Reshaping a nanobody against ribosomal protein S13

The chemical problem at this site was one of mixed character. A largely helical surface placed leucines, valines and tyrosines among arginines, a lysine and an aspartate, so a binder had to cover greasy patches while accommodating the charges around them. The target was ribosomal protein S13 from Bacteroidota, or possibly one domain of it, and the binder was a nanobody of 126 residues.

The target sequence: MSLRRIILSIKDIQRLTGRSERQSRRILVAVRKKLGKQPRQPVSIQEYCRYTGLHEEDVARYLGIYE

The starting nanobody: QVQLVESGGGPVEAGGSLRLSCAASGRTFIITTMAWFRQAPGKEREFLSVLLWSSGRTSIADSVKGRFTMSRDPAKITVYLQMNGLKPEDTAVYYCAAIVGGFNEFEKSDSVYGDWGQGTQVTVSS

A model of the two together, with the target as the first chain:
């Protein structure tokens, strides 16, 4: 049994967007700020999709983090 | 890996109208924001309008407010720029741009847009 990742990394955002590590880090900062999170607090796929408006299943399937 | 194609440019007389289109293709499920910019010869690229894909909400630059409006067709994954009351100073190349997977806010800086069309020429004669 493998644990599925539900926390997004900077690398996940780079894969989704094709943007640089710097730009991807800025996206995470924006998500944390919008959600009232502390700096460097983990961001879930659900929280990210709430911020972006993207459909959770599409994002999870693309990243290969649901099974 | 979003491809953007603008169309609808061309010559138009002052006071006239044009509607520009920008169709997105490829990995479109990750589009969060689409915008219009323009660049006249010898000038910096200028923000015109932005649309948040999830809500359809728009923001228009003050310089063209009241004359230009932005809209979308979600079924065609296409955005439009309706331009009315055109003036010779509106002559420029008009660009469509997109943000994928982030910045679901009214982003006006061209540096945050990672996907760009090749542009469509609008020429307004008097």
């Amino acid at each position: 049994m493998s644990l599925r990742r539900i926390i997004l990394s900077i690398k996940d955002i780079q894969r989704l967007t094709g943007r640089s590590e710097r730009q991807s880090r800025r996206i995470l900062v924006a998500v944390r700020k919008k959600l009232g999170k502390q700096p460097r607090q983990p961001v879930s796929i659900q929280e990210y999709c709430r911020y972006t408006g993207l459909h959770e299943e599409d994002v999870a399937r693309y990243l290969g983090i649901y099974e | 890996q979003v491809q953007l194609v603008e169309s609808g440019g061309g010559p138009v007389e002052a006071g006239g109208s044009l509607r520009l289109s920008c169709a997105a293709s490829g990995r479109t499920f990750i589009i969060t924001t689409m915008a219009w910019f323009r660049q006249a010869p010898g000038k910096e690229r200028e923000f015109l309008s932005v649309l948040l894909w999830s809500s359809g909400r728009t923001s228009i630059a003050d310089s063209v407010k009241g004359r230009f409006t932005m809209s979308r067709d979600p079924a065609k994954i296409t955005v439009y720029l309706q331009m009315n009351g055109l003036k010779p100073e509106d002559t420029a190349v008009y660009y469509c741009a997109a943000i994928v997977g982030g910045f679901n806010e009214f982003e006006k800086s061209d540096s945050v847009y990672g996907d760009w069309g090749q542009g469509t020429q609008v020429t307004v004669s008097s």

All structures and all verdicts on binding came from computation, not measurement. Residues were numbered sequentially along each chain, without an antibody numbering scheme.

The starting nanobody engaged the target through CDR1 and CDR3. In CDR1, R27 hydrogen-bonded to the target's Y62 and L16 backbone, F29 lay against target D58 and Y62, I30 against target L16, and T32 against target T52 and L54. In CDR3, V100 touched target T17, the G101 backbone hydrogen-bonded to target Y48, F103 rested on target R26 and I27, and N104 met target Y51 and T52. Each mutant was built on, and compared with, the best design up to that point, called the baseline.

1. The replacement G102N, in CDR3, was predicted to boost binding. Glycine had only grazed the target's I27, Y48, Y51 and T52, whereas asparagine settled against I27 and hydrogen-bonded to Y51. Binder I30 also reached target L54 and binder F103 met target Y51, although binder N104 lost its hydrogen bond to the Y51 backbone. A modest polar side chain apparently made use of space that glycine had left empty. This mutant became the baseline.

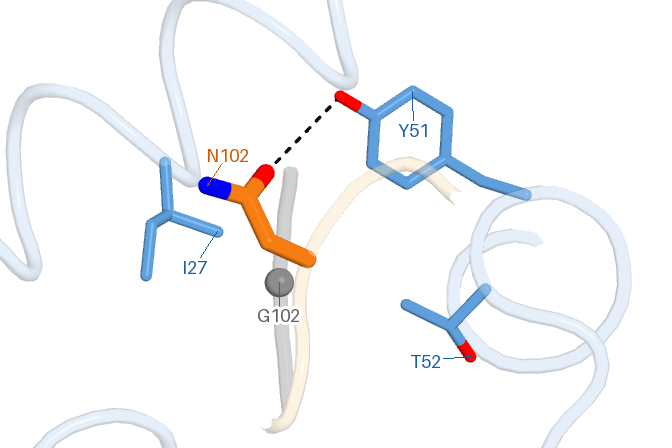
G102N with target I27, Y51 and T52; in the close-ups, the old side chain is gray, the new one orange and the target's residues blue. Dashes in these pictures mark polar contacts in a single prediction; the text counts only contacts that most of the models share.

2. With F29W, in CDR1, predicted binding stayed about the same. Tryptophan covered the same target residues as phenylalanine: L16, D58, V59 and Y62. Elsewhere, binder I30 left target L54, and a salt bridge between binder D115 and target R19 disappeared. The patch seemed to accept either aromatic side chain, and the baseline kept phenylalanine.

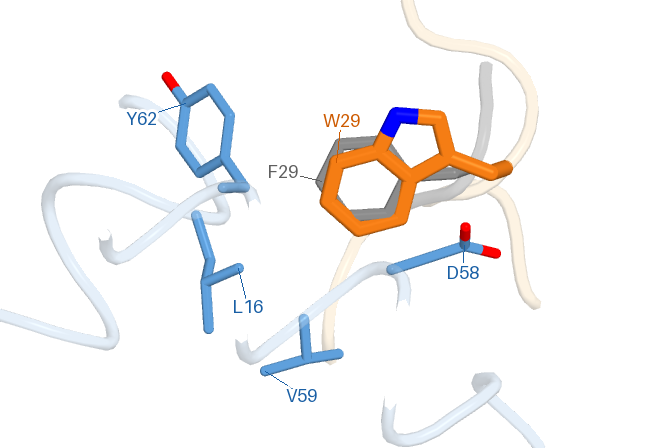
F29W beside the target's L16, D58, V59 and Y62.

3. For N104T, in CDR3, the predicted effect was strongly negative. Asparagine had rested on the target's T52, but the threonine mutant could not be placed reliably on the target, so it had no contacts to inspect. Both side chains are small and polar. Threonine, however, branches right next to the backbone, which may have disturbed the turn of the loop. Asparagine stayed.

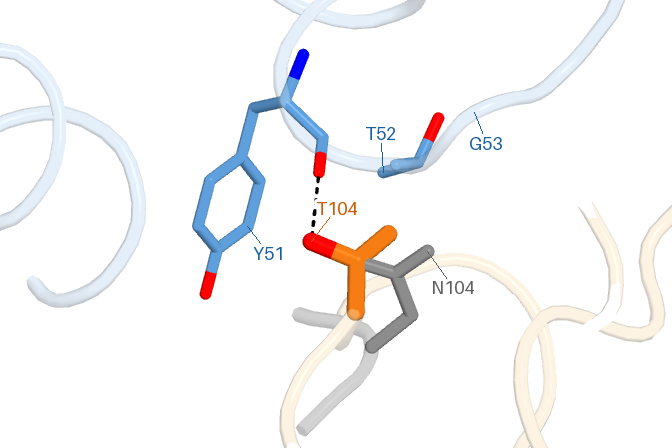
N104T shown with target residues Y51, T52 and G53.

4. G101Y, also in CDR3, was predicted to diminish binding sharply. Glycine had used its backbone to hydrogen-bond to the target's Y48, and with tyrosine no convincing complex emerged. A backbone bond requires a close approach, which probably left no room for a ring. The loop may also have needed glycine's unusual freedom to bend. The replacement was dropped.

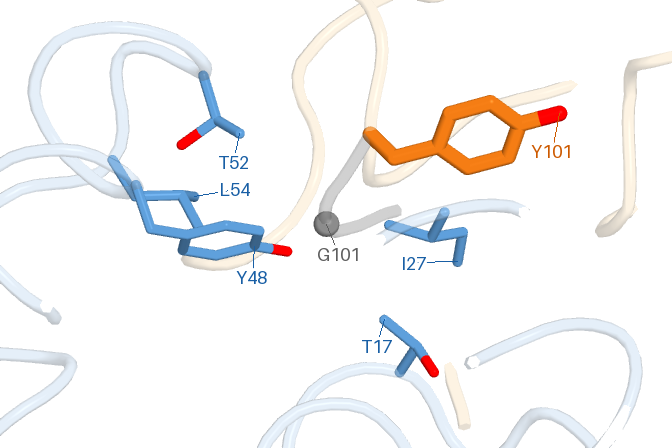
G101Y among the target's T17, I27, Y48, T52 and L54.

5. The CDR1 replacement I31L had a negative predicted effect. Isoleucine and leucine both merely brushed the target's L54, so the contacts did not explain the loss. Moving the branch point of the side chain may have changed how the loop supported its neighbors. The baseline retained isoleucine.

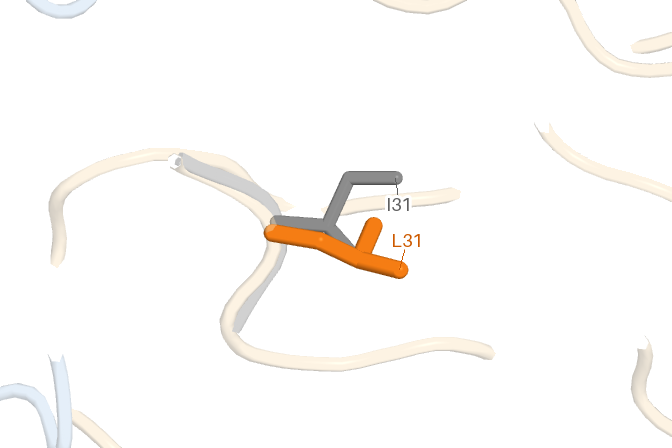
I31L, with no target residue near enough to be drawn.

6. Predicted binding fell with D115N, toward the end of CDR3. Aspartate had formed a salt bridge with the target's R19, and asparagine kept only a hydrogen bond to it. Because the two side chains have nearly the same shape, the lost charge was the likely cause, although the bridge had vanished in mutant 2 at no net cost. Aspartate was kept.

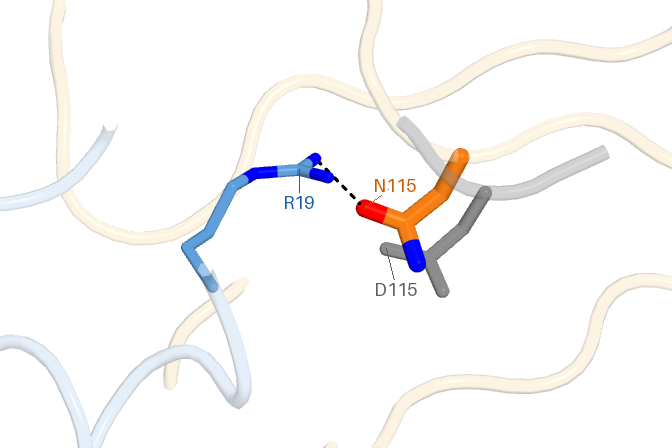
D115N next to the target's R19.

7. V100Y, in CDR3, was predicted to diminish binding greatly. Valine had sat against the target's T17, while the tyrosine mutant had no dependable binding geometry. A long aromatic side chain plausibly could not reproduce the close fit of a compact aliphatic one. The baseline was unchanged.

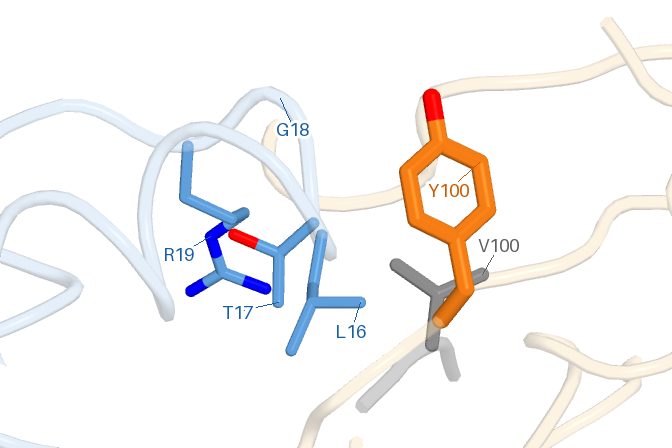
V100Y with target residues L16, T17, G18 and R19.

8. For V100N, at the same position, the predicted effect was strongly negative. Valine's contact with target T17 again gave way to an unresolved complex. Asparagine is far smaller than tyrosine, so bulk alone could not account for both results. Together they suggested that the position needed a side chain both compact and nonpolar, and valine remained.

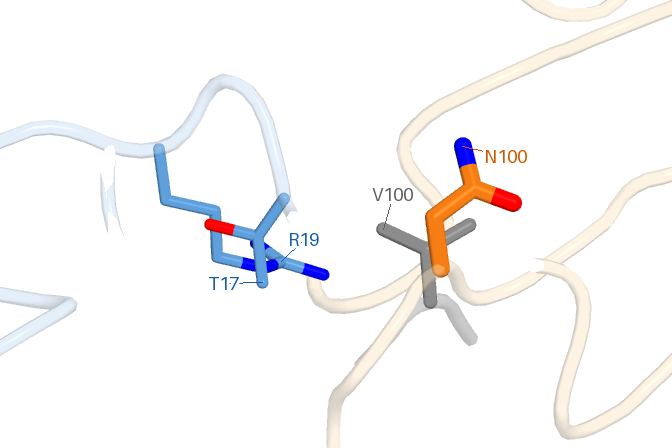
V100N alongside the target's T17 and R19.

9. A large predicted loss of binding followed I30F, in CDR1. Isoleucine had nestled against the target's L16 and L54, but the phenylalanine version found no trustworthy placement. The replacement preserved hydrophobicity, which pointed to shape: a broad, rigid ring probably fitted these leucines less well than a branched chain. It was not carried forward.

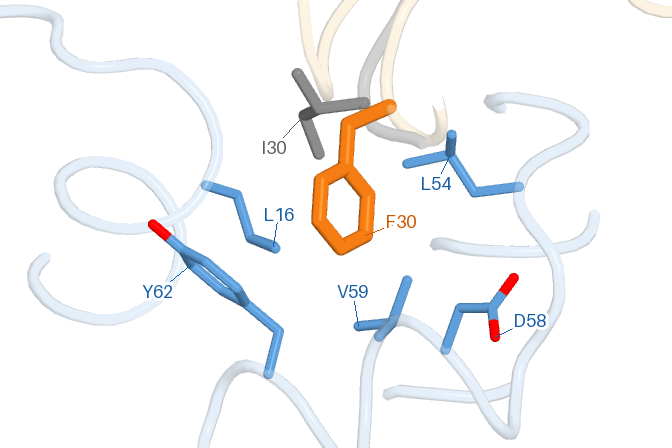
I30F with the target's L16, L54, D58, V59 and Y62.

10. R27E in CDR1 and V100T in CDR3, made together, were predicted to diminish binding severely. Binder R27 had hydrogen-bonded to the backbone of target R15 and L16, and had both bonded to and leaned on target Y62. Binder V100 had touched target T17. The mutant yielded no reliable complex. Glutamate cannot donate hydrogen bonds as arginine does, and threonine puts a hydroxyl in place of a valine methyl group. Either could have been responsible, and neither was kept.

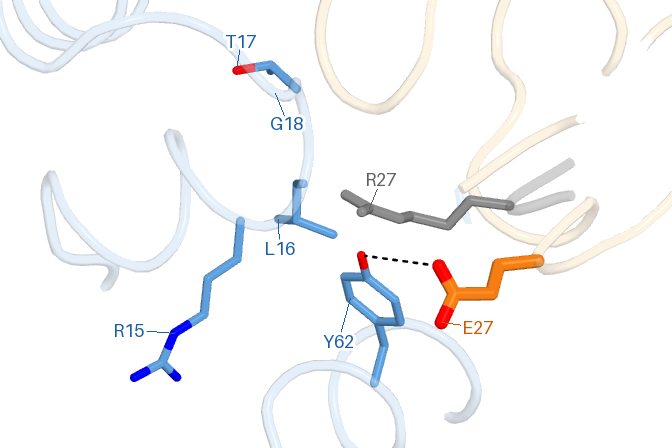
R27E shown with the target's R15, L16, T17, G18 and Y62.

11. The paired CDR1 replacements F29A and T32W had a strongly negative predicted effect. Phenylalanine had covered target L16, D58, V59 and Y62, and threonine had fitted against target T52 and L54. With both changed, the nanobody's position on the target became uncertain. Alanine may have left a hollow, or tryptophan may have crowded its neighbors, but this mutant could not separate the two. Both were discarded.

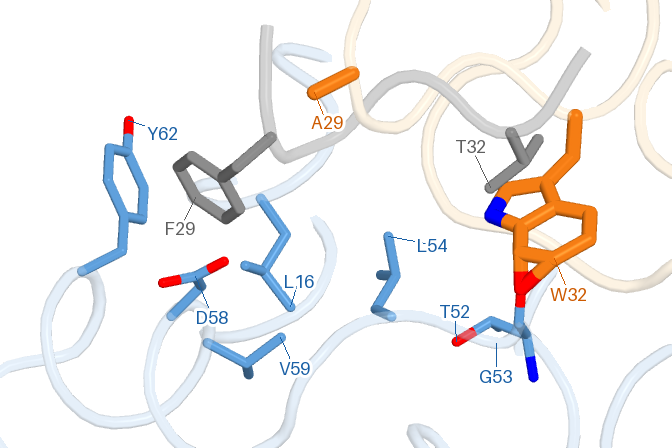
F29A and T32W with target L16, T52, G53, L54, D58, V59 and Y62.

12. Combining F29W in CDR1 with V112E in CDR3 was predicted to boost binding. Tryptophan kept phenylalanine's partners, target L16, D58, V59 and Y62. Valine had made no lasting contact, whereas glutamate formed a salt bridge with target R26. The gain came even though binder R27 lost its hydrogen bonds to target Y62 and the R15 backbone, and binder I30 left target L54. Since F29W alone had been neutral on the same baseline, the new charge pair was the likelier source, though V112E was not tried alone. Both replacements entered the baseline.

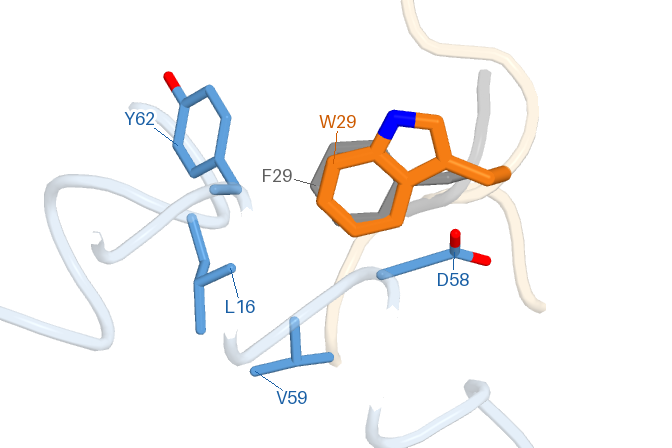
F29W against target residues L16, D58, V59 and Y62.

13. For F103I, in CDR3, the predicted effect was positive. Phenylalanine had lain on the target's Y51 and hydrogen-bonded to it through its own backbone. Isoleucine instead tucked against target A30 and V31, small nonpolar residues well matched to an aliphatic side chain. Binder N104 gained a backbone-to-backbone hydrogen bond with target Y51 and contact with T52, while binder E105 reached target K34. The smaller residue seemed to let this whole stretch of loop sit better, and the mutant became the baseline.

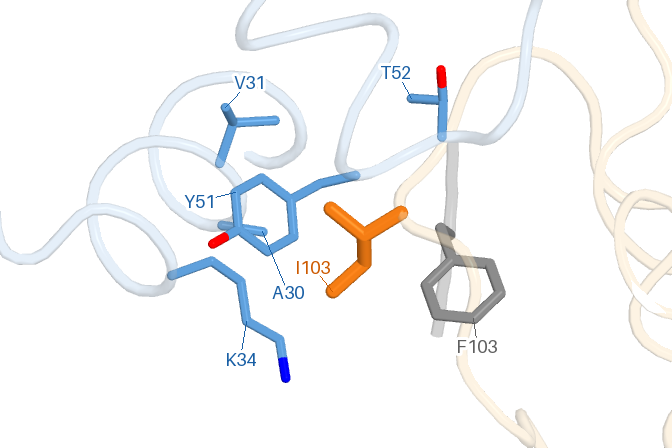
F103I with the target's A30, V31, K34, Y51 and T52.

14. T32L, in CDR1, was predicted to diminish binding markedly. Threonine had been in contact with target T52 and L54, and leucine left the complex poorly defined. A greasier residue might have seemed a natural partner for L54, but leucine is also longer and lacks the hydroxyl. Limited room would fit both this result and the tryptophan in mutant 11. Threonine stayed.

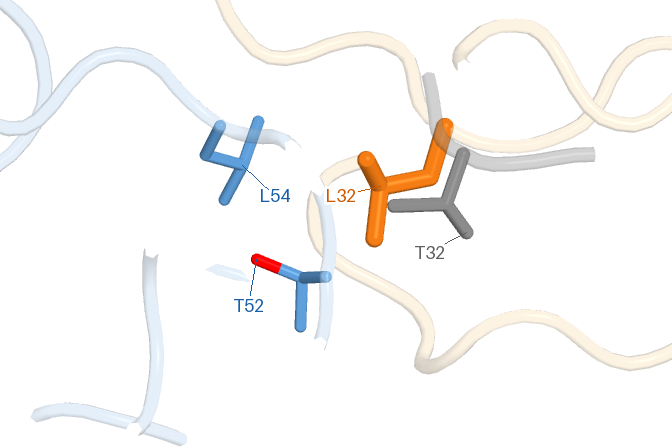
T32L beside target residues T52 and L54.

15. The CDR3 reversion N102G had a negative predicted effect. Asparagine had pressed against the target's I27, while glycine only skimmed target I27, Y51 and T52. In this baseline, asparagine no longer showed its hydrogen bond to Y51, so its advantage probably owed something to filling space against I27. It was retained.

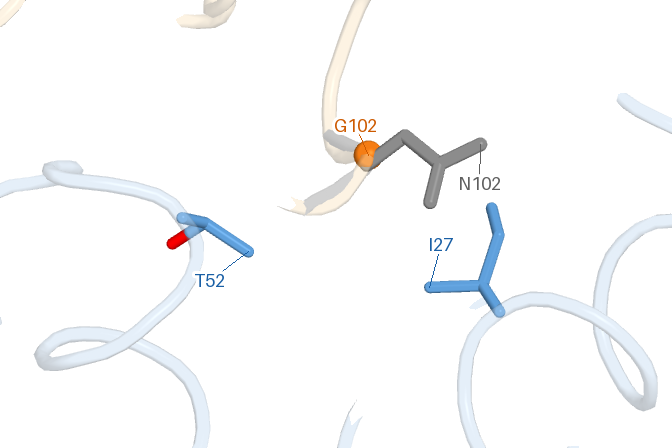
N102G with the target's I27 and T52.

16. With I30Q, in CDR1, predicted binding dropped steeply. Isoleucine's nonpolar contact with target L16 was exchanged for a hydrogen bond from glutamine to the L16 backbone, and binder R27 lost its own bond to that backbone. Glutamine thus appeared to displace an existing polar partner while giving up hydrophobic contact. Taken with I30F, this suggested a need for branched aliphatic character, and isoleucine remained.

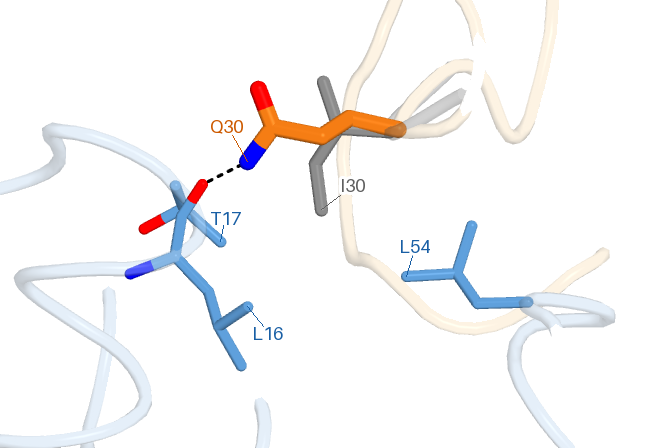
I30Q near the target's L16, T17 and L54.

17. N102L, in CDR3, was predicted to diminish binding substantially. Leucine kept asparagine's contact with target I27 and also reached target R19. Binder I103 gained contact and a backbone hydrogen bond with target Y51, and the binder's E112 made a backbone hydrogen bond to R19. However, I103 left target A30, binder T32 left target T52, and binder R27 lost its bond to the target's L16 backbone. Leucine seemed to shift both loops, so filling this space apparently helped only with a suitable shape and polarity. The baseline stood.

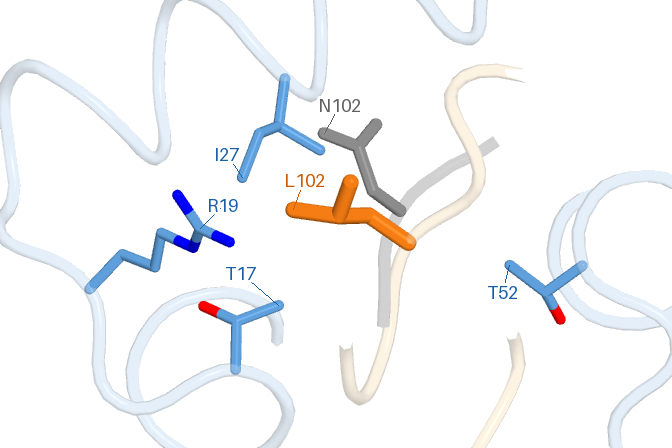
N102L among target residues T17, R19, I27 and T52.

The best design overall was mutant 13, carrying F29W, G102N, F103I and V112E. It was predicted to bind far better than the starting nanobody, and its interface was modelled with confidence.

Its sequence: QVQLVESGGGPVEAGGSLRLSCAASGRTWIITTMAWFRQAPGKEREFLSVLLWSSGRTSIADSVKGRFTMSRDPAKITVYLQMNGLKPEDTAVYYCAAIVGNINEFEKSDSEYGDWGQGTQVTVSS

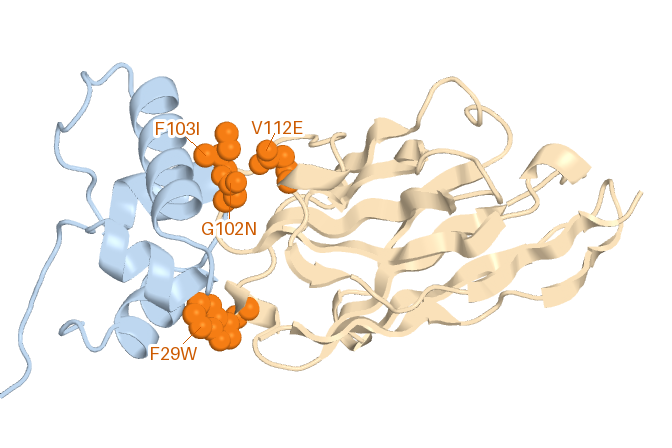
The whole final complex, with the target pale blue, the binder pale orange and the side chains that differ from the start as orange spheres.

What the predictions favored for this target was closely fitted nonpolar contact bordered by complementary charge. In CDR1, that meant an aromatic residue at 29, phenylalanine or tryptophan, over target L16, D58, V59 and Y62. It also meant isoleucine at 30 against target L16, isoleucine retained at 31, and a small threonine at 32 against target T52 and L54. Binder R27 held the target's L16 backbone and Y62, though it was never varied alone.

In CDR3, the predictions favored valine at 100 against target T17, glycine at 101 by target Y48, asparagine at 102 against target I27, isoleucine at 103 against target A30 and V31, and asparagine at 104 by target Y51 and T52. Acidic side chains suited the target's basic residues: binder E112 paired with R26, binder E105 paired with K34, and aspartate was preferred to asparagine at binder position 115.

The predictions argued against aromatic bulk at binder positions 30, 100 and 101, polar amides at 30 and 100, leucine at 31, 32 and 102, and threonine at 104. Extra hydrophobicity or a new hydrogen bond was not expected to help when it came at the cost of the existing fit.